Fitting a nanobody to a RelE/ParE family toxin

The site on this bacterial type II toxin, of the RelE/ParE family, posed a mixed chemical problem. Greasy side chains lay beside charged and polar ones and a glycine-rich loop, so a binder had to cover hydrocarbon without stranding groups that needed hydrogen bonds.

Target sequence: MAWTTDYTDTALKQLRGLDKQSAKRILDFMDERVSGRDDPRAAGKALTGPLGGLWRYRVGDFRVICDIQDGALRVLVLQLGNRRDIYR

Starting nanobody: QVQLQESGGGLVQPGGSLRLSCAASGSIGIIQVMGWYRQPPGKQREWVATITEVGSPKYADSVKGRFAISRDNAKNTVYLQMNDLKPEDTAVYYCNAFKNFRFSWGQGTQVTVSS

Predicted structure:
Amino acid sequence: MAWTTDYTDTALKQLRGLDKQSAKRILDFMDERVSGRDDPRAAGKALTGPLGGLWRYRVGDFRVICDIQDGALRVLVLQLGNRRDIYR
Amino acid sequence: QVQLQESGGGLVQPGGSLRLSCAASGSIGIIQVMGWYRQPPGKQREWVATITEVGSPKYADSVKGRFAISRDNAKNTVYLQMNDLKPEDTAVYYCNAFKNFRFSWGQGTQVTVSS
Repeated sequence: MAWTTDYTDTALKQLRGLDKQSAKRILDFMDERVSGRDDPRAAGKALTGPLGGLWRYRVGDFRVICDIQDGALRVLVLQLGNRRDIYR
Repeated sequence: QVQLQESGGGLVQPGGSLRLSCAASGSIGIIQVMGWYRQPPGKQREWVATITEVGSPKYADSVKGRFAISRDNAKNTVYLQMNDLKPEDTAVYYCNAFKNFRFSWGQGTQVTVSS
């Protein structure tokens, strides 16, 4: 079975607020690192602190916060944004 | 911002159960991530469980199969059902919320597991 990437309404709104190049870069990253049979944990890091149990990918200056759902073979993007705006 | 109030702590014997509640106020719209943390005596705060806006729970290994996190979006409330409690579960339990890149923490509720 192949892993899939999905986006919450919050994450979709955040993507639509980015310039086209940044949005494409994030979407391509998720497709290349999550699609197919690749291990979704081969990139990124487990989050600690107040976001325990979640995963983070780094795409240039952007951070992508995800829920990796092993039972569904699904990576759900919860939020994304520029590192300057995240974890305040 | 989001304000959080925990309740449901108390003294219980080993093998017993407790249900913690955490009510959120001061928020319009869904809270993206809610969770439970605990601070045992003399130790650092540790992660217990997390639940996302789509209701996807995650647990620390030490509580899997014994604890269940859930949420009621109509009441803006997250719960932690704690079963088969052990003395090692003794701690102050804190809930947290993550919304719009900001974290909020409750004041904590004491859980004591002792014979």

All structures and binding effects here were model predictions and should not be taken as experimental findings. Residues are numbered sequentially along each chain, without an antibody scheme. Every round edited the nanobody's parent sequence, meaning the best design so far.

Round 1 made K58R, N96L and F98T. K58 had formed a salt bridge with target D67, N96 had hydrogen-bonded to target P50's backbone, and F98 had rested on target L51, I65 and Q79. The variant seemed, in prediction, to bind less strongly than the parent. No reliable pose emerged, although arginine preserved the positive charge.

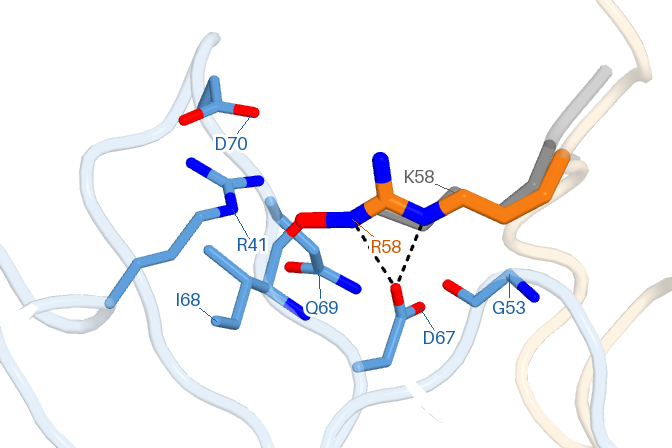
K58R is shown near target G53, D67 and I68, with the old side chain gray, the new one orange and target residues blue. Each close-up shows one of several predicted models, with close polar atoms joined by dashes; only those that persist from model to model count as bonds in the text.

Round 2 tried V54H, K58T and F98H, changing a contact with target L76 along with the salt bridge and the ring on target L51. The result was a far looser predicted binder. Its placement was uncertain; lost charge pairing and added polarity were plausible causes.

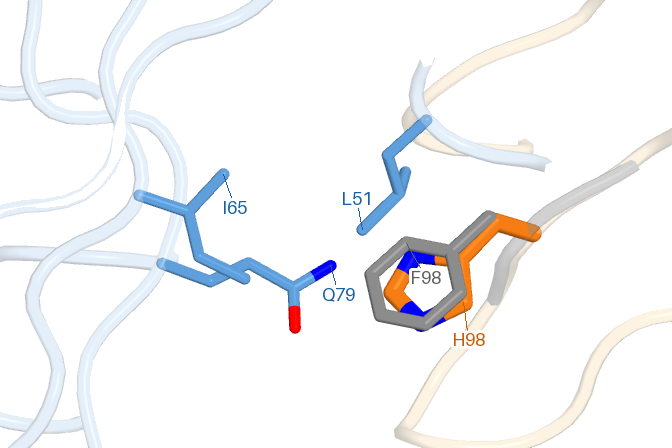
F98H is overlaid on the parent's pose near target L51, I65 and Q79.

Round 3 combined K58D, F98I and F101L, altering the same lysine and ring plus F101, which had touched target L80 and I86. Predicted affinity worsened greatly. No dependable complex was found, and aspartate might have repelled target D67.

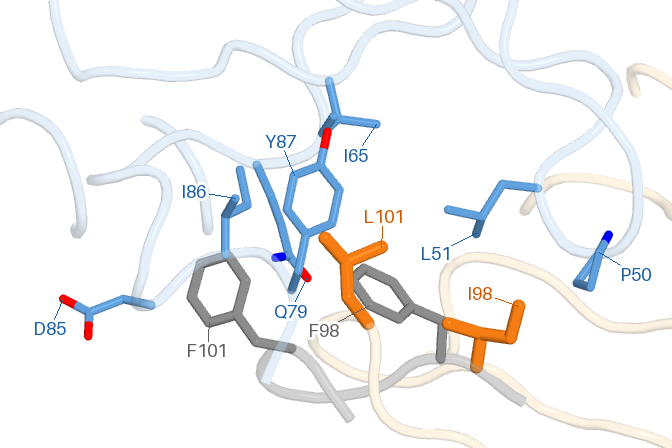
F101L and F98I are shown near target L51, I65 and I86.

Round 4 introduced V33I, S56N and F101W. V33 had touched target L51 and L54, S56 had hydrogen-bonded to target D67, and F101 had met target L80 and I86. This variant appeared to bind more strongly in the model, and it became the parent. I33 and N56 kept those contacts, while W101 also reached target I65, Q79 and G81. Fuller packing perhaps outweighed the loss of some hydrogen bonds from binder Y37 to the target's loop.

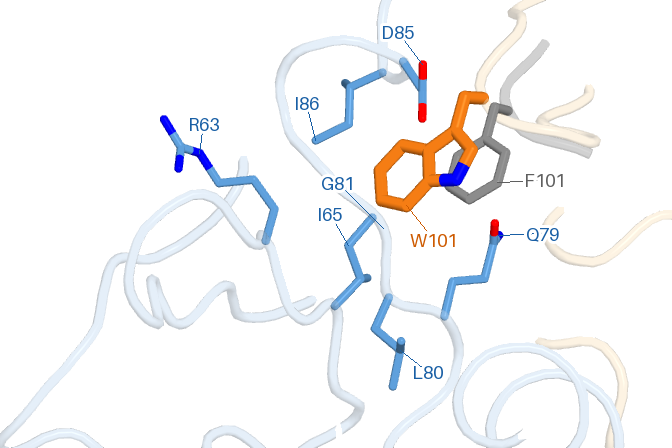
F101W is shown among target I65, Q79, L80, G81 and I86.

Round 5 made I30T, T52I and F103H. I30 had no lasting contact, T52 lay against target D67 and L78, and F103 against target P50 and L51. The product was a tighter predicted binder, and all three edits were carried forward. Each position kept its partners, but binder Q32 gained hydrogen bonds to target T8 and the L78 backbone. Isoleucine may have suited the greasy L78 better than threonine did.

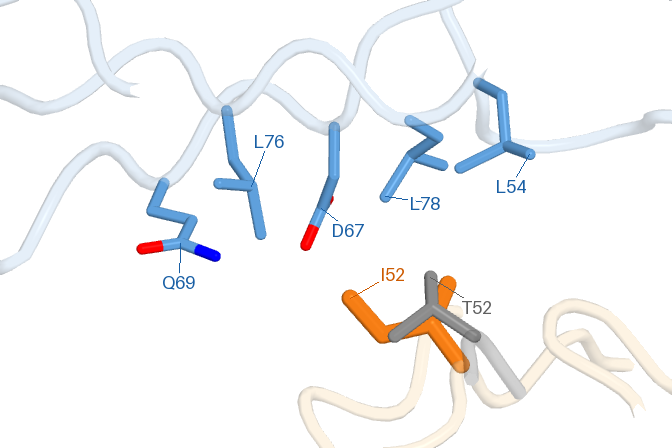
T52I is shown beside target D67 and L78.

Round 6 tested I52D, W101Y and H103R, whose old side chains had covered target L78, the patch around target I86, and target P50 and L51, respectively. Computed affinity fell sharply. The pose was unresolved, but an acid beside target D67 and L78 was a likely liability.

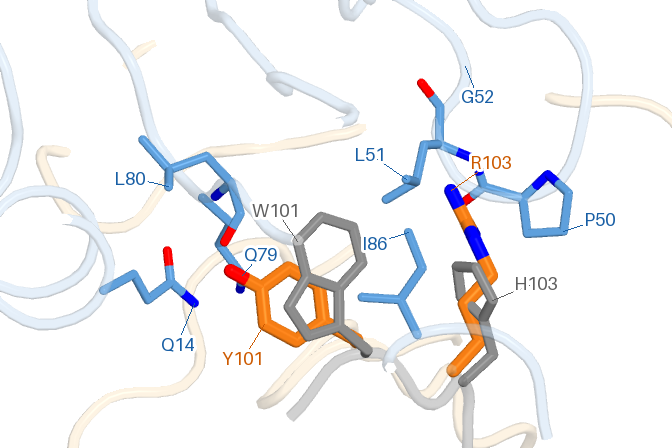
W101Y and H103R are overlaid on the parent's pose near target P50, L51 and I86.

Round 7 brought N96F, F98I and H103K. N96 had grazed target P50, F98 had touched target L51 and Q79, and H103 target P50 and L51. The variant seemed to bind far less strongly in the model. F96 settled on P50, but I98 lost Q79, K103 only brushed P50, and binder Q32 lost its bonds to target T8 and L78. The new ring apparently could not compensate.

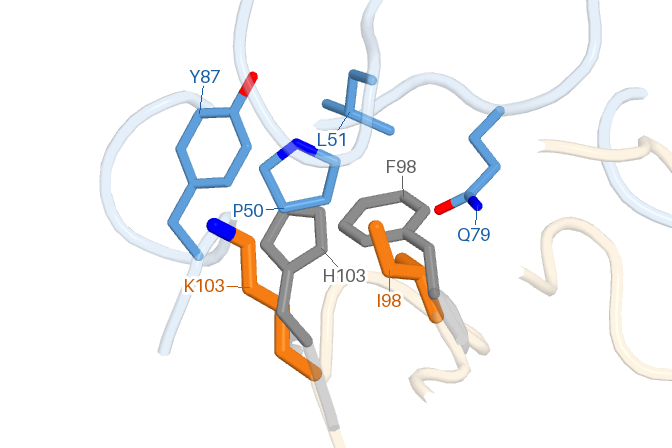
F98I and H103K are shown near target P50, L51 and Q79.

Round 8 made I52W, K58Y and F98T, replacing side chains that met target L78, D67 and L51, respectively. This gave a much looser predicted binder. No trustworthy pose resulted; two bulky rings near D67 might have crowded the site while removing its charge partner.

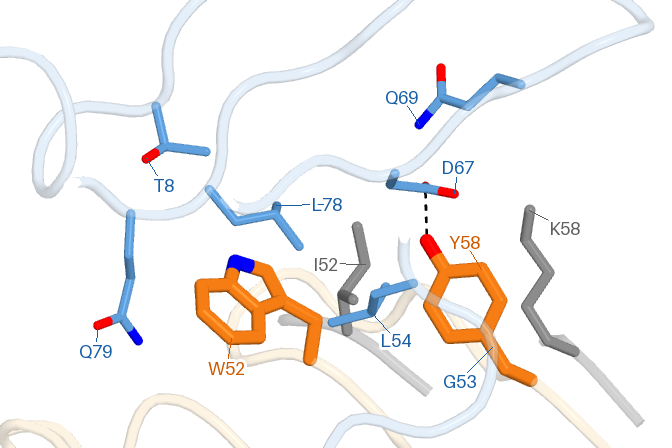
I52W and K58Y are shown near target G53, D67 and L78.

Round 9 tried Q32K, I33T and F98M. Q32 had hydrogen-bonded to target T8, Q79 and the L78 backbone, I33 had touched target L51, L54 and L78, and F98 target L51 and Q79. Modelled affinity dropped steeply. The binder could not be placed with confidence, perhaps because lysine cannot both donate and accept hydrogen bonds as glutamine does.

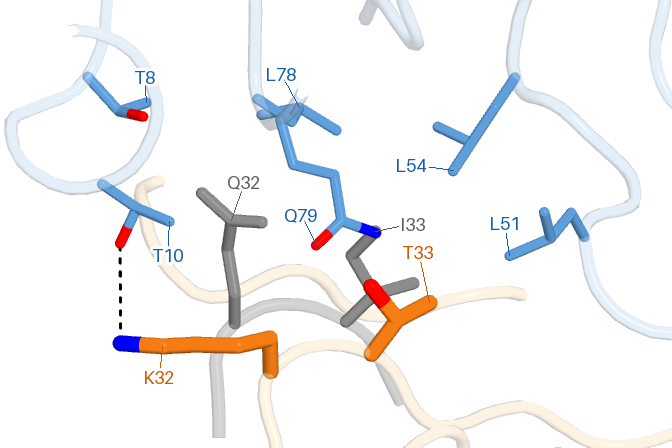
Q32K and I33T are shown near target T8, L54, L78 and Q79.

Round 10 revisited that hydrogen-bonding glutamine, the leucine-facing isoleucine and the salt bridge with Q32H, I33L and K58Q. The variant was predicted to bind far less strongly. With no settled pose, the edits could not be told apart.

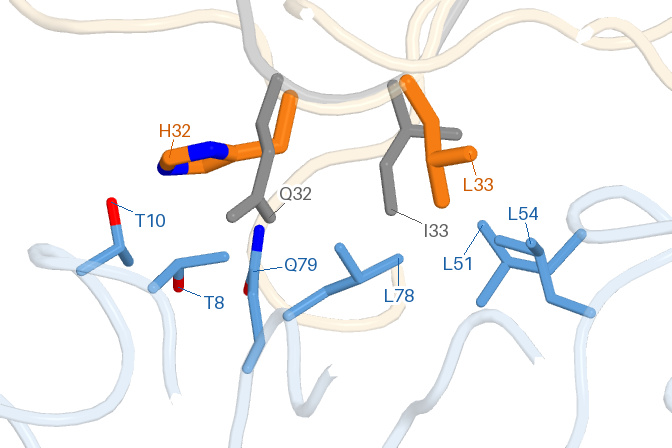
Q32H and I33L are overlaid on the parent's pose near target T8, L54 and L78.

Round 11 combined I33V, W101F and R102E. I33 had met the three target leucines, W101 target I65, Q79, L80 and I86, and R102 had skimmed target R88. The outcome was a looser predicted binder. V33 retained only L54 and F101 only I86, while E102 still just skimmed R88. Thinner packing was the likely cost.

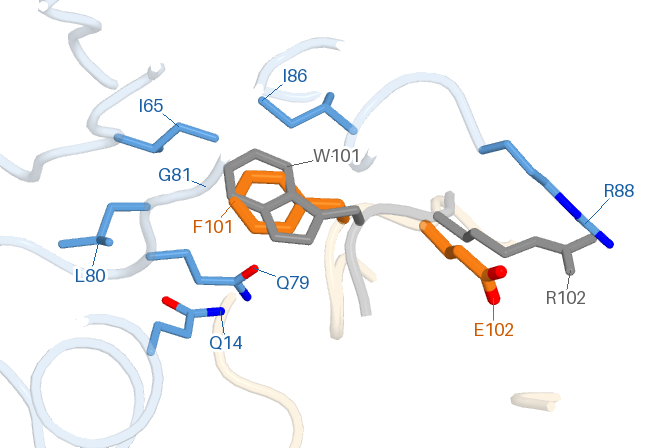
W101F and R102E are shown near target L80, I86 and R88.

Round 12 made F98L, W101Y and R102K, at positions facing target L51 and Q79, the I86 patch and, faintly, R88. Predicted affinity worsened. L98 and K102 kept their partners, while Y101 hydrogen-bonded to target Q14 and the L80 backbone and touched target D85 and I86. Those bonds may not have repaid its lost packing against target I65, Q79 and L80.

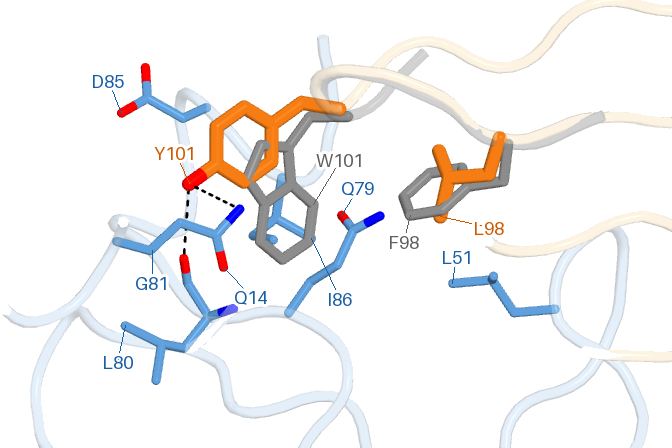
W101Y and F98L are shown near target Q14, L51, L80 and I86.

Round 13 tested I52P, N56F and K58N. I52 had touched target D67 and L78, N56 target Q69, and K58 had paired with D67. In the model, this variant seemed to bind far less strongly. Its position was indeterminate; proline might have distorted the loop, and the salt bridge was no longer possible.

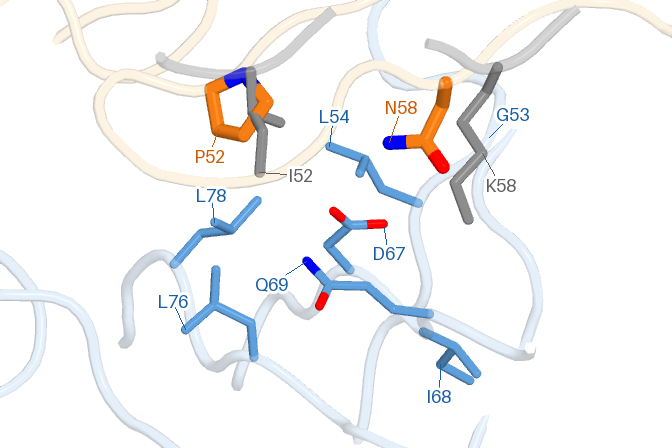
K58N and I52P are shown near target D67, I68 and L78.

Round 14 introduced I33T, I52V and N56L, where the parent had touched the target's leucines, D67 and Q69. The result was a far looser predicted binder. V52 kept its partners, but T33 merely brushed target L54 and L78, and L56 left Q69 for a faint contact with D67. Threonine was probably too small and polar for the leucines.

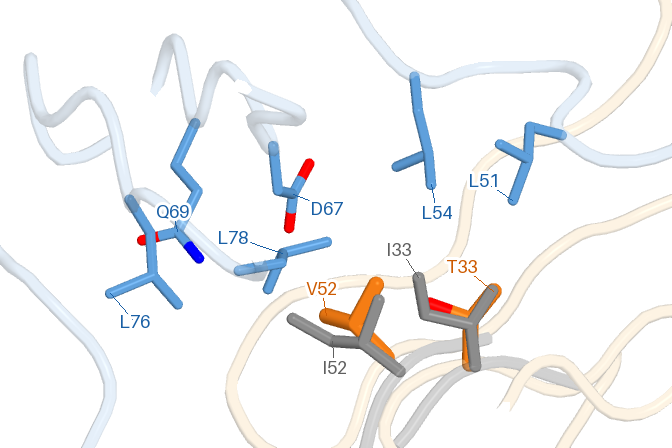
I52V and I33T are shown near target L51, L54, D67 and L78.

Round 15 tried I33N, R102K and H103Q. I33 had faced the target's leucines, R102 had grazed target R88, and H103 had covered target P50 and L51. Computed affinity worsened greatly. No credible pose emerged, possibly because amides suited these greasy surfaces poorly.

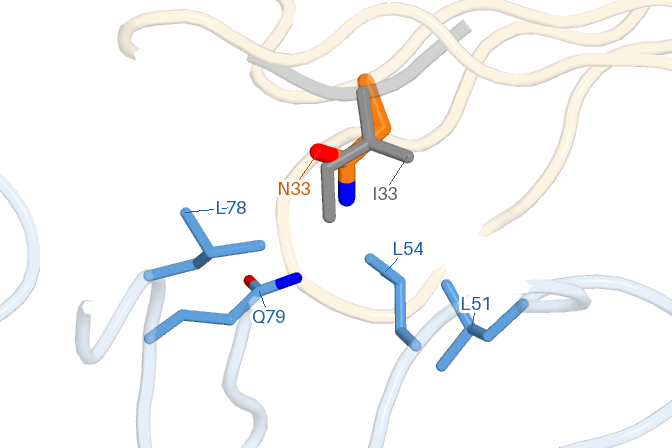
I33N is shown near target L51, L54 and L78.

Round 16 made G29S, K99E and W101F. Neither G29 nor K99 had a persistent contact, while W101 lay on target I65, Q79, L80 and I86. The variant appeared to bind more strongly in prediction and became the parent. S29 stayed clear, E99 brushed Q79, and F101 touched target Q79, L80, G81, N82 and I86. The backbones of binder F98 and F101 gained hydrogen bonds to Q79. Since W101F had also appeared in round 11, its effect probably depended on the accompanying edits.

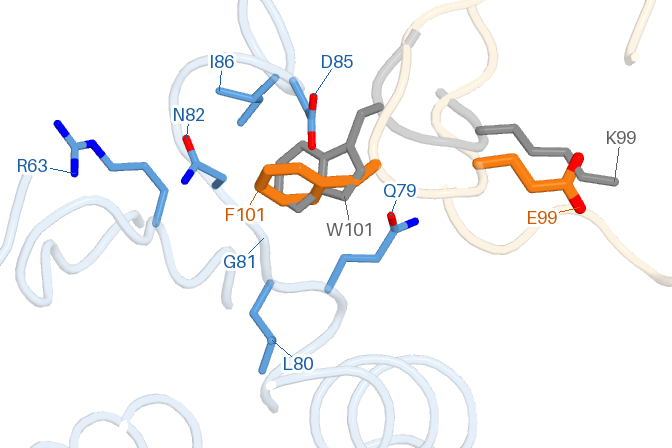
W101F and K99E are shown near target Q79, L80, N82 and I86.

Round 17 combined V54F, F98T and H103R. V54's backbone had hydrogen-bonded to target Q69, F98 had engaged target L51 and Q79, and H103 had touched L51. This was a much looser predicted binder. F54 touched target L76 instead, T98 kept only L51, and R103 moved to target P50. Losing the bonds to Q69 and Q79 may have contributed.

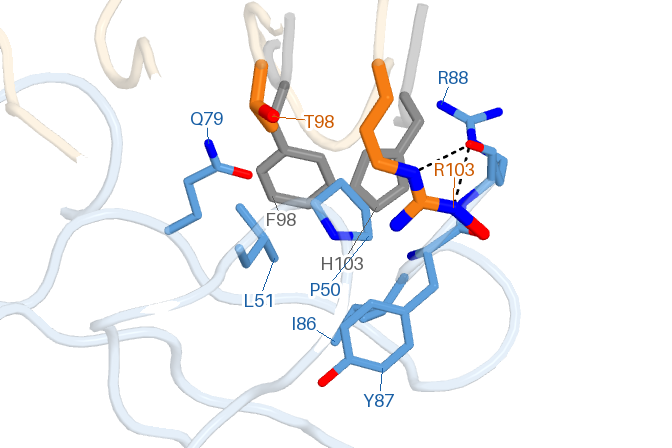
H103R and F98T are shown near target P50, L51 and Q79.

The best design was therefore that of round 16, with a confidently modelled interface and far better predicted binding than the start. It carried G29S, I30T, V33I, T52I, S56N, K99E and F103H, with phenylalanine restored at 101.

Final nanobody: QVQLQESGGGLVQPGGSLRLSCAASGSISTIQIMGWYRQPPGKQREWVATIIEVGNPKYADSVKGRFAISRDNAKNTVYLQMNDLKPEDTAVYYCNAFENFRHSWGQGTQVTVSS

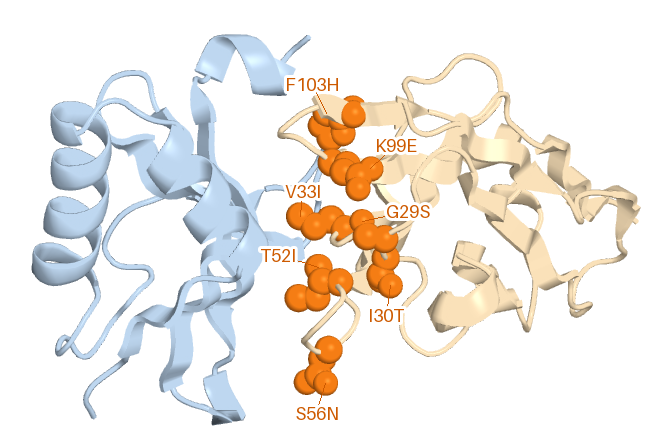
The whole final complex shows the target in pale blue, the binder in pale orange and side chains differing from the start as orange spheres.

Because edits always came in groups, no single one was proved responsible. The predictions favored isoleucine at binder positions 33 and 52 against target L54 and L78, phenylalanine at 98 against target L51 and Q79, phenylalanine or tryptophan at 101 over target L80 and I86, and histidine at 103 on L51. Around this packing they favored binder Q32 bonding to target T8, L78 and Q79, binder K58 pairing with target D67, and the unedited Y37, W47 and T50 holding the backbone of the target's glycine-rich loop. They disfavored variants that replaced Q32, K58 or F98, put polar side chains at 33, placed an acid near target D67, or put a positive charge at 103.